Engineer: The starting design is an antibody Fv against a DUF2693 domain-containing protein from Dysgonomonas.

Target: MAQILAKKVQKISWTDTIRGMKAGQTLYCTLKERLSVASRLSDYKKRHPEVEFSDWREIEPDKYAITCKKNCNDE

Starting design: VH: EVQLVESGGGLVQPGRSLRLSCAASGFTIDDSYMHWARQVPGKGLEWVSGIYLDIDIKEYADSVKGRFAMSRDNAKNSLYLEMNSLRTEDTALYYCAKAEGPAYIINGFGMDVWGQGTTVTVSS VL: DIQMTQSPSSLSASVGDRVTITCRASQSVFKFLSWYQQKPGKAPKLLINSASTLESGVPPWFSGSGSGTDFTLTISSLQPEDFATYYCQQNLTPPFTFGQGTKVEIK

Modelled complex:
């Protein structure tokens, strides 16, 4: 499905998505995507130990959410 | 050019059903959070429902929950609002809109692209 | 649900006037508040995102401010094309509620 539709290169990377989140914003993804997001978030937290994100929540089967509590560019 | 075109409005009796369509062009609806909003003529805006189509995250206002359902047709790049058990208070101009912002983040952004709306009249 | 209350419900003003419209949320929405302009017979137009960020093509005499529960839309010098109804909307959590609107009319 995805490879036939419009190119995913138009979406920004997981790292850029995480970097752009403000306190109060929530990222939603599938279980497969969560593995990648969690890896990028772990690397991001090492570089920016001041950031805070919620625990992962399962909203429905195969639907996960994580909320930004504090990020580097919060104002 | 990003555009949204609503259709499927009309005059229906209370208790009946109607399906609205929102055809999108210039972007893939899966990549955005999509909204339905409505407005009674001469009155204010009311948020109806929203969906992040890529992973099927749906939310509905309490006033329509259980009666309205959203669906999509990816081949037509279209979002649908199935409206069941219609009431006179559902009479309004219905808008489809696209949230500003990146994929995967469903809150924190305004609705930057709107259609022209389609009118639903629920009357005996 | 987060209720959004706009003030005033309507106002009359002359070209060149400074117009201030306020929006109050029933609980903090951080900076996640949008302002829209709507003219009769037209769809709403997003003016301001994230409390204070002007959308592309919006005239510079519009500005937004605030965070938490209290927000303000300011039209620093009202132009003839700015007579319209203005709405705020919180974007923090569904339902993404609108304020009841503020009609700006020619005096």
């Amino acid at each position: 499905m995805a490879q036939i539709l419009a190119k995913k290169v138009q979406k920004i990377s997981w790292t850029d998505t995480i970097r752009g989140m403000k306190a109060g914003q929530t990222l939603y993804c599938t279980l497969k995507e969560r593995l990648s997001v969690a890896s990028r978030l772990s690397d991001y937290k090492k570089r920016h130990p001041e950031v805070e994100f919620s625990d992962w929540r399962e909203i429905e089967p195969d639907k996960y959410a994580i909320t930004c509590k504090k990020n580097c560019n919060d104002e | 050019e990003v555009q949204l075109v609503e259709s499927g409005g009309g005059l229906v009796q209370p208790g009946r059903s109607l399906r609205l369509s929102c055809a999108a062009s210039g972007f893939t609806i899966d990549d955005s959070y999509m909204h339905w909003a409505r407005q009674v003529p001469g009155k204010g805006l009311e948020w109806v429902s929203g969906i992040y189509l890529d992973i099927d995250i749906k939310e509905y206002a309490d006033s329509v929950k259980g009666r309205f359902a959203m669906s999509r047709d990816n081949a037509k790049n279209s979002l649908y609002l199935e409206m069941n058990s219609l009431r006179t208070e559902d009479t309004a101009l219905y808008y489809c809109a696209k949230a500003e912002g990146p994929a995967y983040i469903i809150n924190g952004f305004g609705m930057d692209v709107w259609g022209q709306g389609t009118t639903v009249t629920v009357s005996s | 649900d987060i209720q959004m209350t706009q003030s005033p419900s309507s106002l009359s003003a002359s070209v060149g006037d400074r117009v201030t419209i306020t929006c109050r949320a029933s609980q903090s929405v951080f900076k996640f508040l949008s302002w829209y302009q709507q003219k009769p017979g037209k769809a709403p137009k997003l003016l301001i995102n994230s409390a204070s960020t002007l959308e592309s093509g919006v005239p510079p005499w519009f500005s937004g401010s605030g965070s938490g529960t209290d927000f303000t839309l300011t039209i620093s010098s009202l132009q003839p094309e700015d007579f319209a109804t203005y709405y705020c909307q919180q974007n923090l959590t569904p339902p993404f509620t609108f304020g009841q609107g503020t009609k700006v009319e020619i005096k």

How does it sit, numbering sequentially along each chain?

Analyst: All structures and binding effects here are computed, not measured in a laboratory. The heavy-chain CDR-H3 loop lies along a target strand. Heavy-chain Y104 meets target K11, W14 and E33, heavy-chain I105 nestles against target T17, M21, Q25 and L27, and heavy-chain N107 hydrogen-bonds to the backbone of target G24 and T26. Heavy-chain I55 and I57 lean on target Y28, while light-chain F30, F32 and L92 gather around target G24.

Engineer: Take that as the parent sequence. Which binds more strongly, the parent or heavy-chain I105T + light-chain F30A?

Analyst: The parent, by a wide predicted margin. Threonine keeps target L27 but gives up T17, M21 and Q25, and alanine only grazes target A23. The pose shifts, taking heavy-chain Y104 off target W14. Both swaps remove nonpolar surface, a plausible cause.

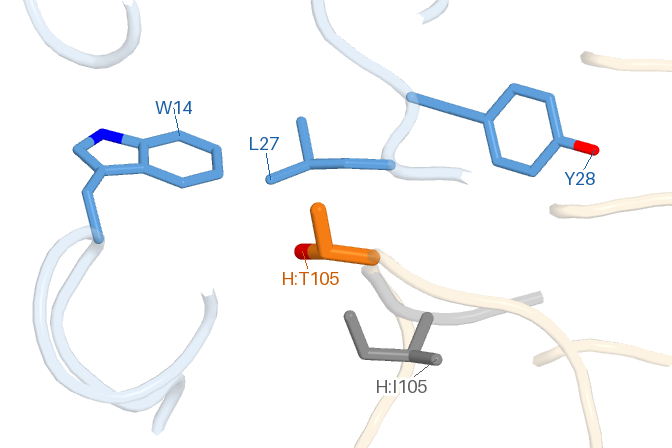
Heavy-chain I105T, with the old binder laid onto the new pose, shows the old side chain gray, the new orange and target W14, L27 and Y28 blue. Throughout, dashed lines are the polar contacts of just the one model drawn; a bond that most other predictions lack is treated as absent in the text.

Engineer: What does heavy-chain I57N + N107S do to binding strength?

Analyst: Predicted strength falls sharply. The isoleucine rests on target Y28 and K63, and the asparagine bonds to target backbone that a shorter serine may not reach. The variant has no reliable pose, so its contacts are unknown.

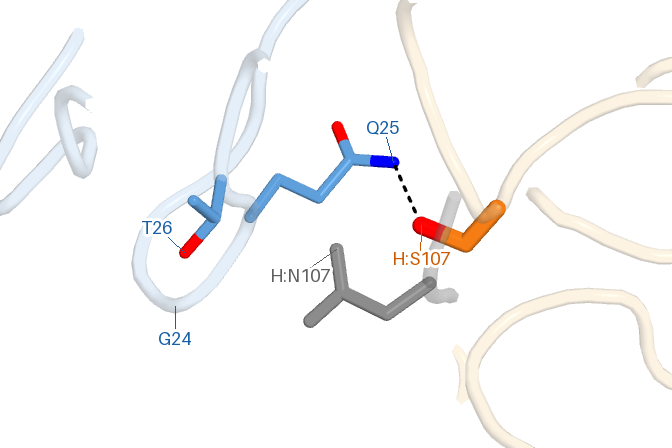
Heavy-chain N107S is shown with target G24, Q25 and T26.

Engineer: Is heavy-chain Y104W + I105Q tighter or looser than the parent sequence?

Analyst: Much looser, as modelled, and its placement is uncertain. Tryptophan lacks tyrosine's hydroxyl for bonding near target K11 and E33, while glutamine brings a polar group toward target M21 and L27. Either could be responsible.

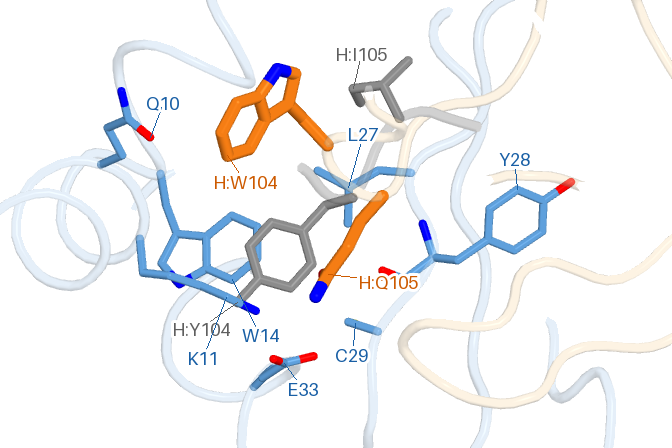
Heavy-chain Y104W + I105Q appears with target K11, W14, L27 and E33.

Engineer: True or false: heavy-chain I57Y + N107W changes binding very little.

Analyst: False; predicted binding deteriorates severely. No dependable pose emerges. Both replacements are bulkier, and tryptophan probably cannot reproduce the small amide's bonds to target G24 and T26.

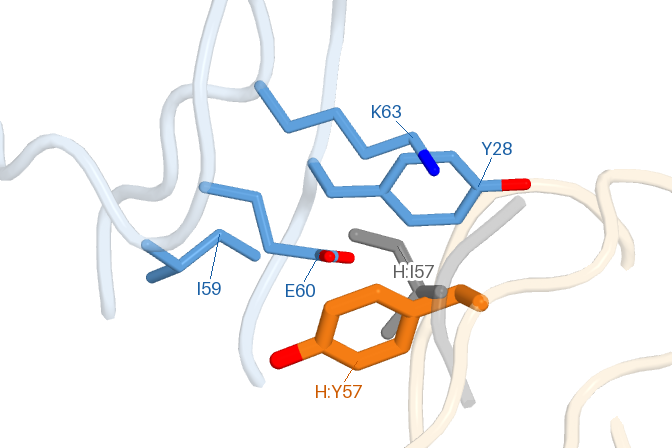
Heavy-chain I57Y is drawn with target Y28, I59, E60 and K63.

Engineer: How does heavy-chain I57Q + Y104L rank against the parent sequence?

Analyst: The parent is predicted to bind far more strongly. Glutamine stays on target Y28 and hydrogen-bonds to target K63. Leucine keeps target W14, but tyrosine's hydrogen bonds to target K11 and E33 disappear and the pose moves. Those losses may outweigh the new bond.

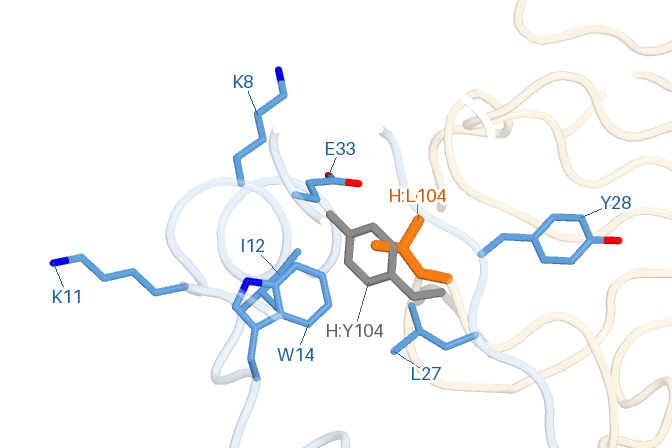
Heavy-chain Y104L is shown among target K11, W14, Y28 and E33.

Engineer: What is the impact of heavy-chain N107Y + light-chain L92V?

Analyst: Computed binding strength drops greatly. The swaps remove the amide that grips the target backbone and shorten the leucine resting on target G24. Both could disturb the same patch, though the new pose is too uncertain to tell.

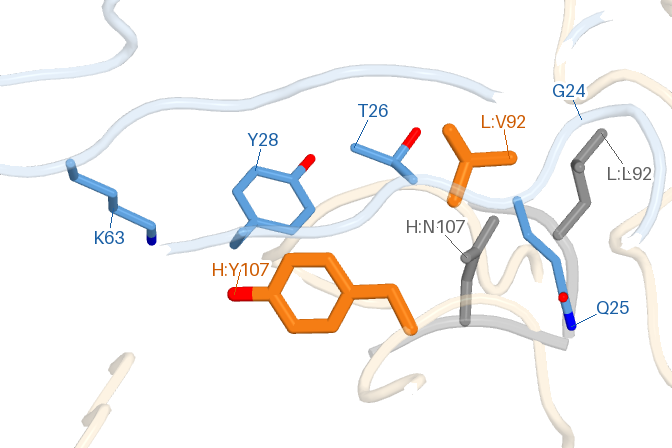
Heavy-chain N107Y + light-chain L92V appears with target G24, Q25 and T26.

Engineer: Does heavy-chain D56N + Y104I make a tighter or looser binder?

Analyst: A far looser one, by prediction. Heavy-chain position 56 keeps its bond to target K63, which uses the binder's backbone. Isoleucine finds target I12, W14 and T17 but forfeits the bonds to target K11 and E33. As with leucine, nonpolar contact seems an inadequate substitute for tyrosine.

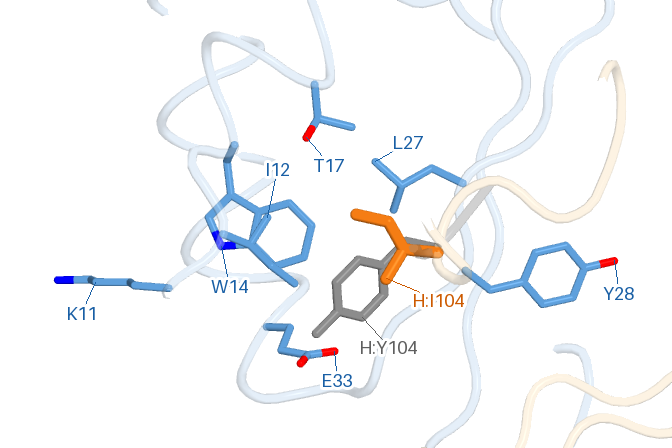
Heavy-chain Y104I is drawn with target K11, I12, W14, T17 and E33.

Engineer: True or false: heavy-chain I55L + G108A makes little difference.

Analyst: False; modelled binding is much worse, with no trustworthy pose. In the parent, the isoleucine touches target Y28, C29 and T30, and the glycine just brushes target Q25. Alanine might restrict the loop's shape, but this trial cannot separate the swaps.

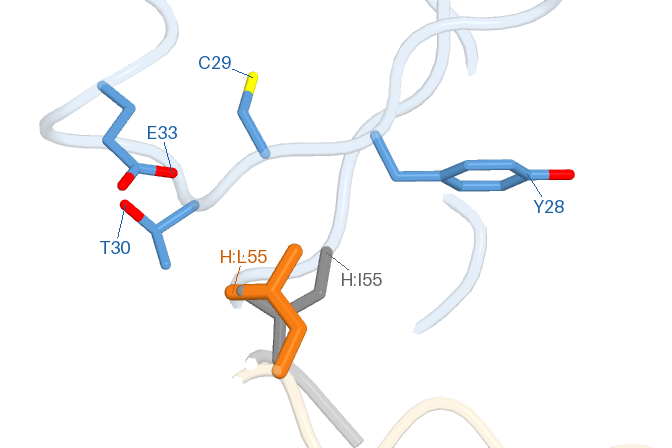
Heavy-chain I55L is shown with target Y28, C29, T30 and E33.

Engineer: Which is stronger, heavy-chain D56Y + N107S or the parent sequence?

Analyst: The parent is expected to be stronger. Tyrosine preserves the backbone bond to target K63. Serine bonds to target Q25 but loses asparagine's bonds to target G24 and T26, and light-chain F32 slips off target G24. Serine appears too short to do the same job.

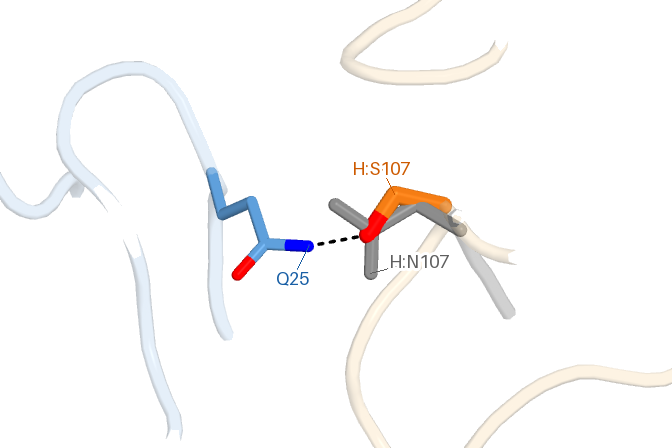
Heavy-chain N107S appears beside target Q25, with the old binder laid onto the new pose.

Engineer: How does heavy-chain D56Q + Y104D affect binding strength?

Analyst: It decreases steeply in the prediction, and the binder cannot be placed with confidence. Aspartate removes the ring lying against target K11 and W14, and its negative charge could repel target E33.

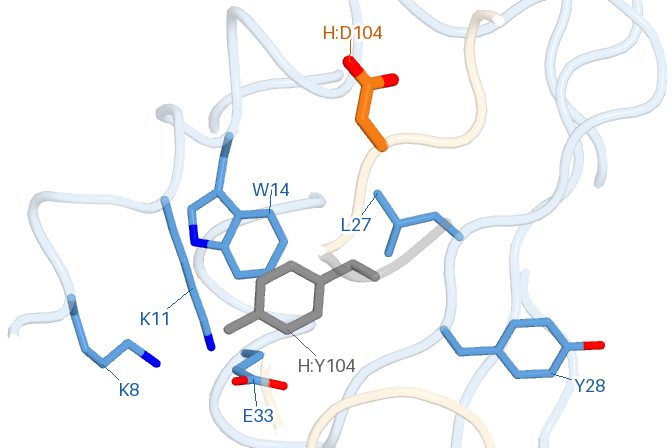
Heavy-chain Y104D is laid onto the earlier design's pose, with target K11, W14 and E33.

Engineer: Tighter or looser with heavy-chain F27L + I55V?

Analyst: Tighter, as predicted, so this becomes the parent sequence. Valine keeps target Y28 and C29, releases T30, and bonds through its backbone to target K63. Heavy-chain I106 also settles against target T26. Heavy-chain position 27 has no steady target contact before or after. The smaller valine may let the loops seat better, though an indirect contribution from leucine is possible.

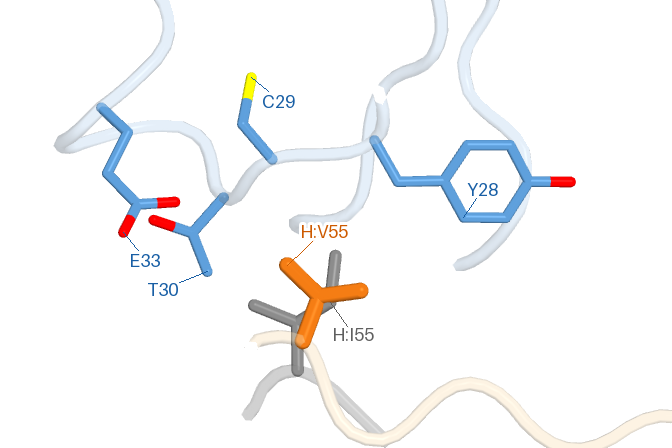
Heavy-chain I55V is drawn with target Y28, C29, T30 and E33.

Engineer: True or false: heavy-chain A103P + light-chain F30Y leaves binding about the same.

Analyst: False; predicted binding improves, and both swaps join the parent sequence. Alanine scarcely reaches target T17, whereas proline rests against target I12 and may stiffen the loop. Tyrosine covers target A23 and G24 just as phenylalanine does. Neither swap can be credited alone.

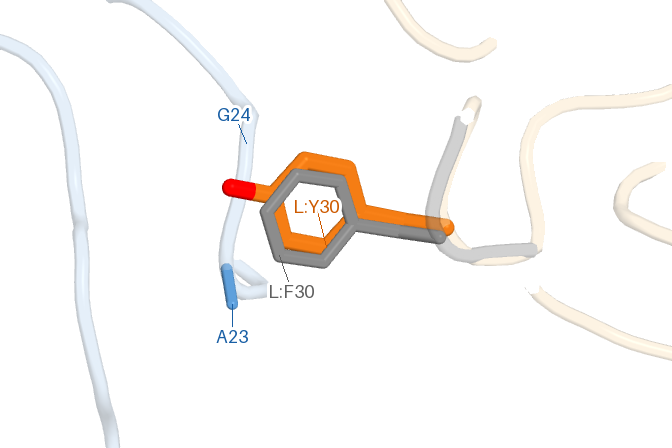
Light-chain F30Y is shown with target A23 and G24.

Engineer: Rank heavy-chain L27F + Y52L against this parent sequence.

Analyst: The parent binds more strongly in the prediction and is kept. The restored phenylalanine makes no lasting target contact, and leucine only skims target Y28, replacing a tyrosine with no steady contact. Heavy-chain I106 loses its packing and backbone bond with target T26. The effect looks indirect, since the swapped residues' own contacts do not explain it.

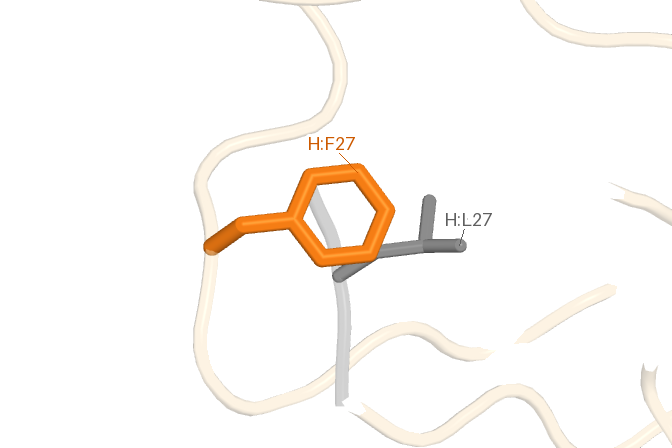
Heavy-chain L27F is shown with no target residue close enough to draw.

Engineer: What does heavy-chain V55L + I57V do to binding strength?

Analyst: Modelled strength increases, and both swaps carry forward. Leucine extends the packing from target C29 to Y28 and K63. Valine at heavy-chain 57 keeps target Y28 and trades K63 for I59, and heavy-chain Y52 now meets target Y28. This fuller packing may offset lost bonds between heavy-chain D56 and target K63, and between heavy-chain Y104 and target E33. The earlier setback with heavy-chain L55 therefore probably reflects its partner swap or different surroundings.

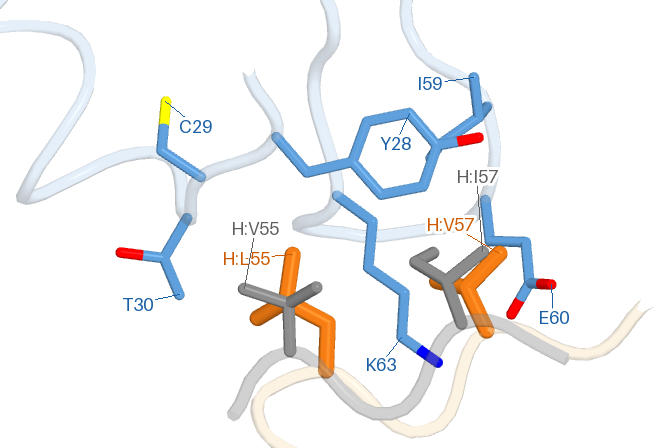
Heavy-chain V55L + I57V appears with target Y28, C29, I59 and K63.

Engineer: Is heavy-chain T28F + L55F tighter or looser than the updated parent sequence?

Analyst: Looser, by prediction, so the parent stays. Heavy-chain F28 lies against target L5, A6 and K7, where threonine hardly touches K7. But heavy-chain F55 loses target C29, heavy-chain Y52 leaves target Y28, and heavy-chain V57 leaves target I59. A ring at heavy-chain 55 may crowd this cluster, costing more than the added contacts return.

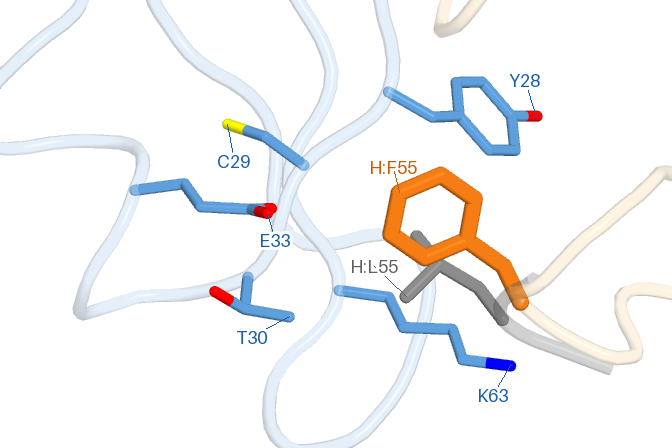
Heavy-chain L55F is drawn with target Y28, C29, T30, E33 and K63.

Engineer: True or false: heavy-chain N107L + F109L has little effect.

Analyst: False; computed binding deteriorates greatly, and the pose is unresolved. Leucine is close to asparagine in size, but its side chain cannot hydrogen-bond to target G24 and T26. The phenylalanine only glances off target Q25, though it might support the loop.

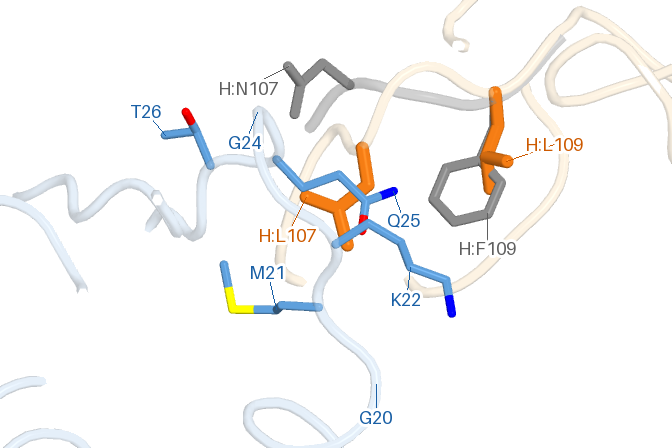
Heavy-chain N107L + F109L is laid onto the earlier design's pose, with target G24, Q25 and T26.

Engineer: Which design is best overall?

Analyst: The one carrying heavy-chain F27L + I55L + I57V + A103P and light-chain F30Y. It is predicted to bind far better than the start, with a confidently modelled interface.

Final design: VH: EVQLVESGGGLVQPGRSLRLSCAASGLTIDDSYMHWARQVPGKGLEWVSGIYLDLDVKEYADSVKGRFAMSRDNAKNSLYLEMNSLRTEDTALYYCAKAEGPPYIINGFGMDVWGQGTTVTVSS VL: DIQMTQSPSSLSASVGDRVTITCRASQSVYKFLSWYQQKPGKAPKLLINSASTLESGVPPWFSGSGSGTDFTLTISSLQPEDFATYYCQQNLTPPFTFGQGTKVEIK

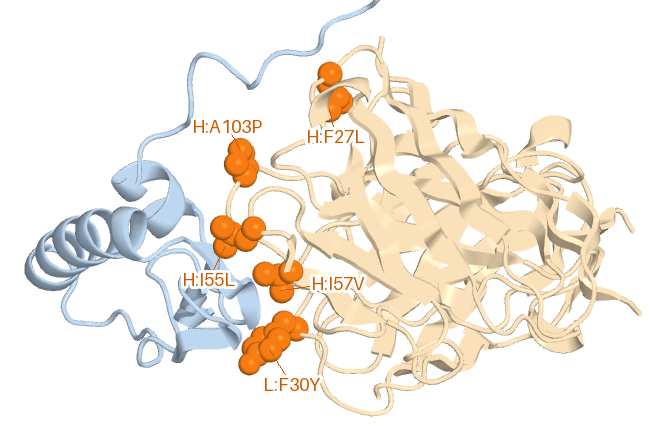
The final complex shows the target in pale blue, the binder in pale orange, and side chains that differ from the start as orange spheres.

Engineer: What does this target want from a binder?

Analyst: The predictions favor a loop that pairs backbone to backbone with target T26 and Y28, through heavy-chain I106 and Y104. They favor tyrosine at heavy-chain 104, to cover target W14 and bond to target K11; its bond to target E33 seems dispensable. Heavy-chain 105 suits a nonpolar isoleucine against target M21 and L27, and heavy-chain 107 suits asparagine's amide against the backbone of target G24 and T26. Every trial altering heavy-chain 104, 105 or 107 fares worse, although each includes another swap.

Around that core, they favor moderate aliphatic side chains near target Y28, with leucine at heavy-chain 55 and valine at 57. Proline fits at heavy-chain 103, as do aromatic rings at light-chain 30 and 32 over target A23 and G24. They argue against polar replacements at heavy-chain 105, extra bulk at heavy-chain 55, and adding peripheral contacts at the expense of the central packing.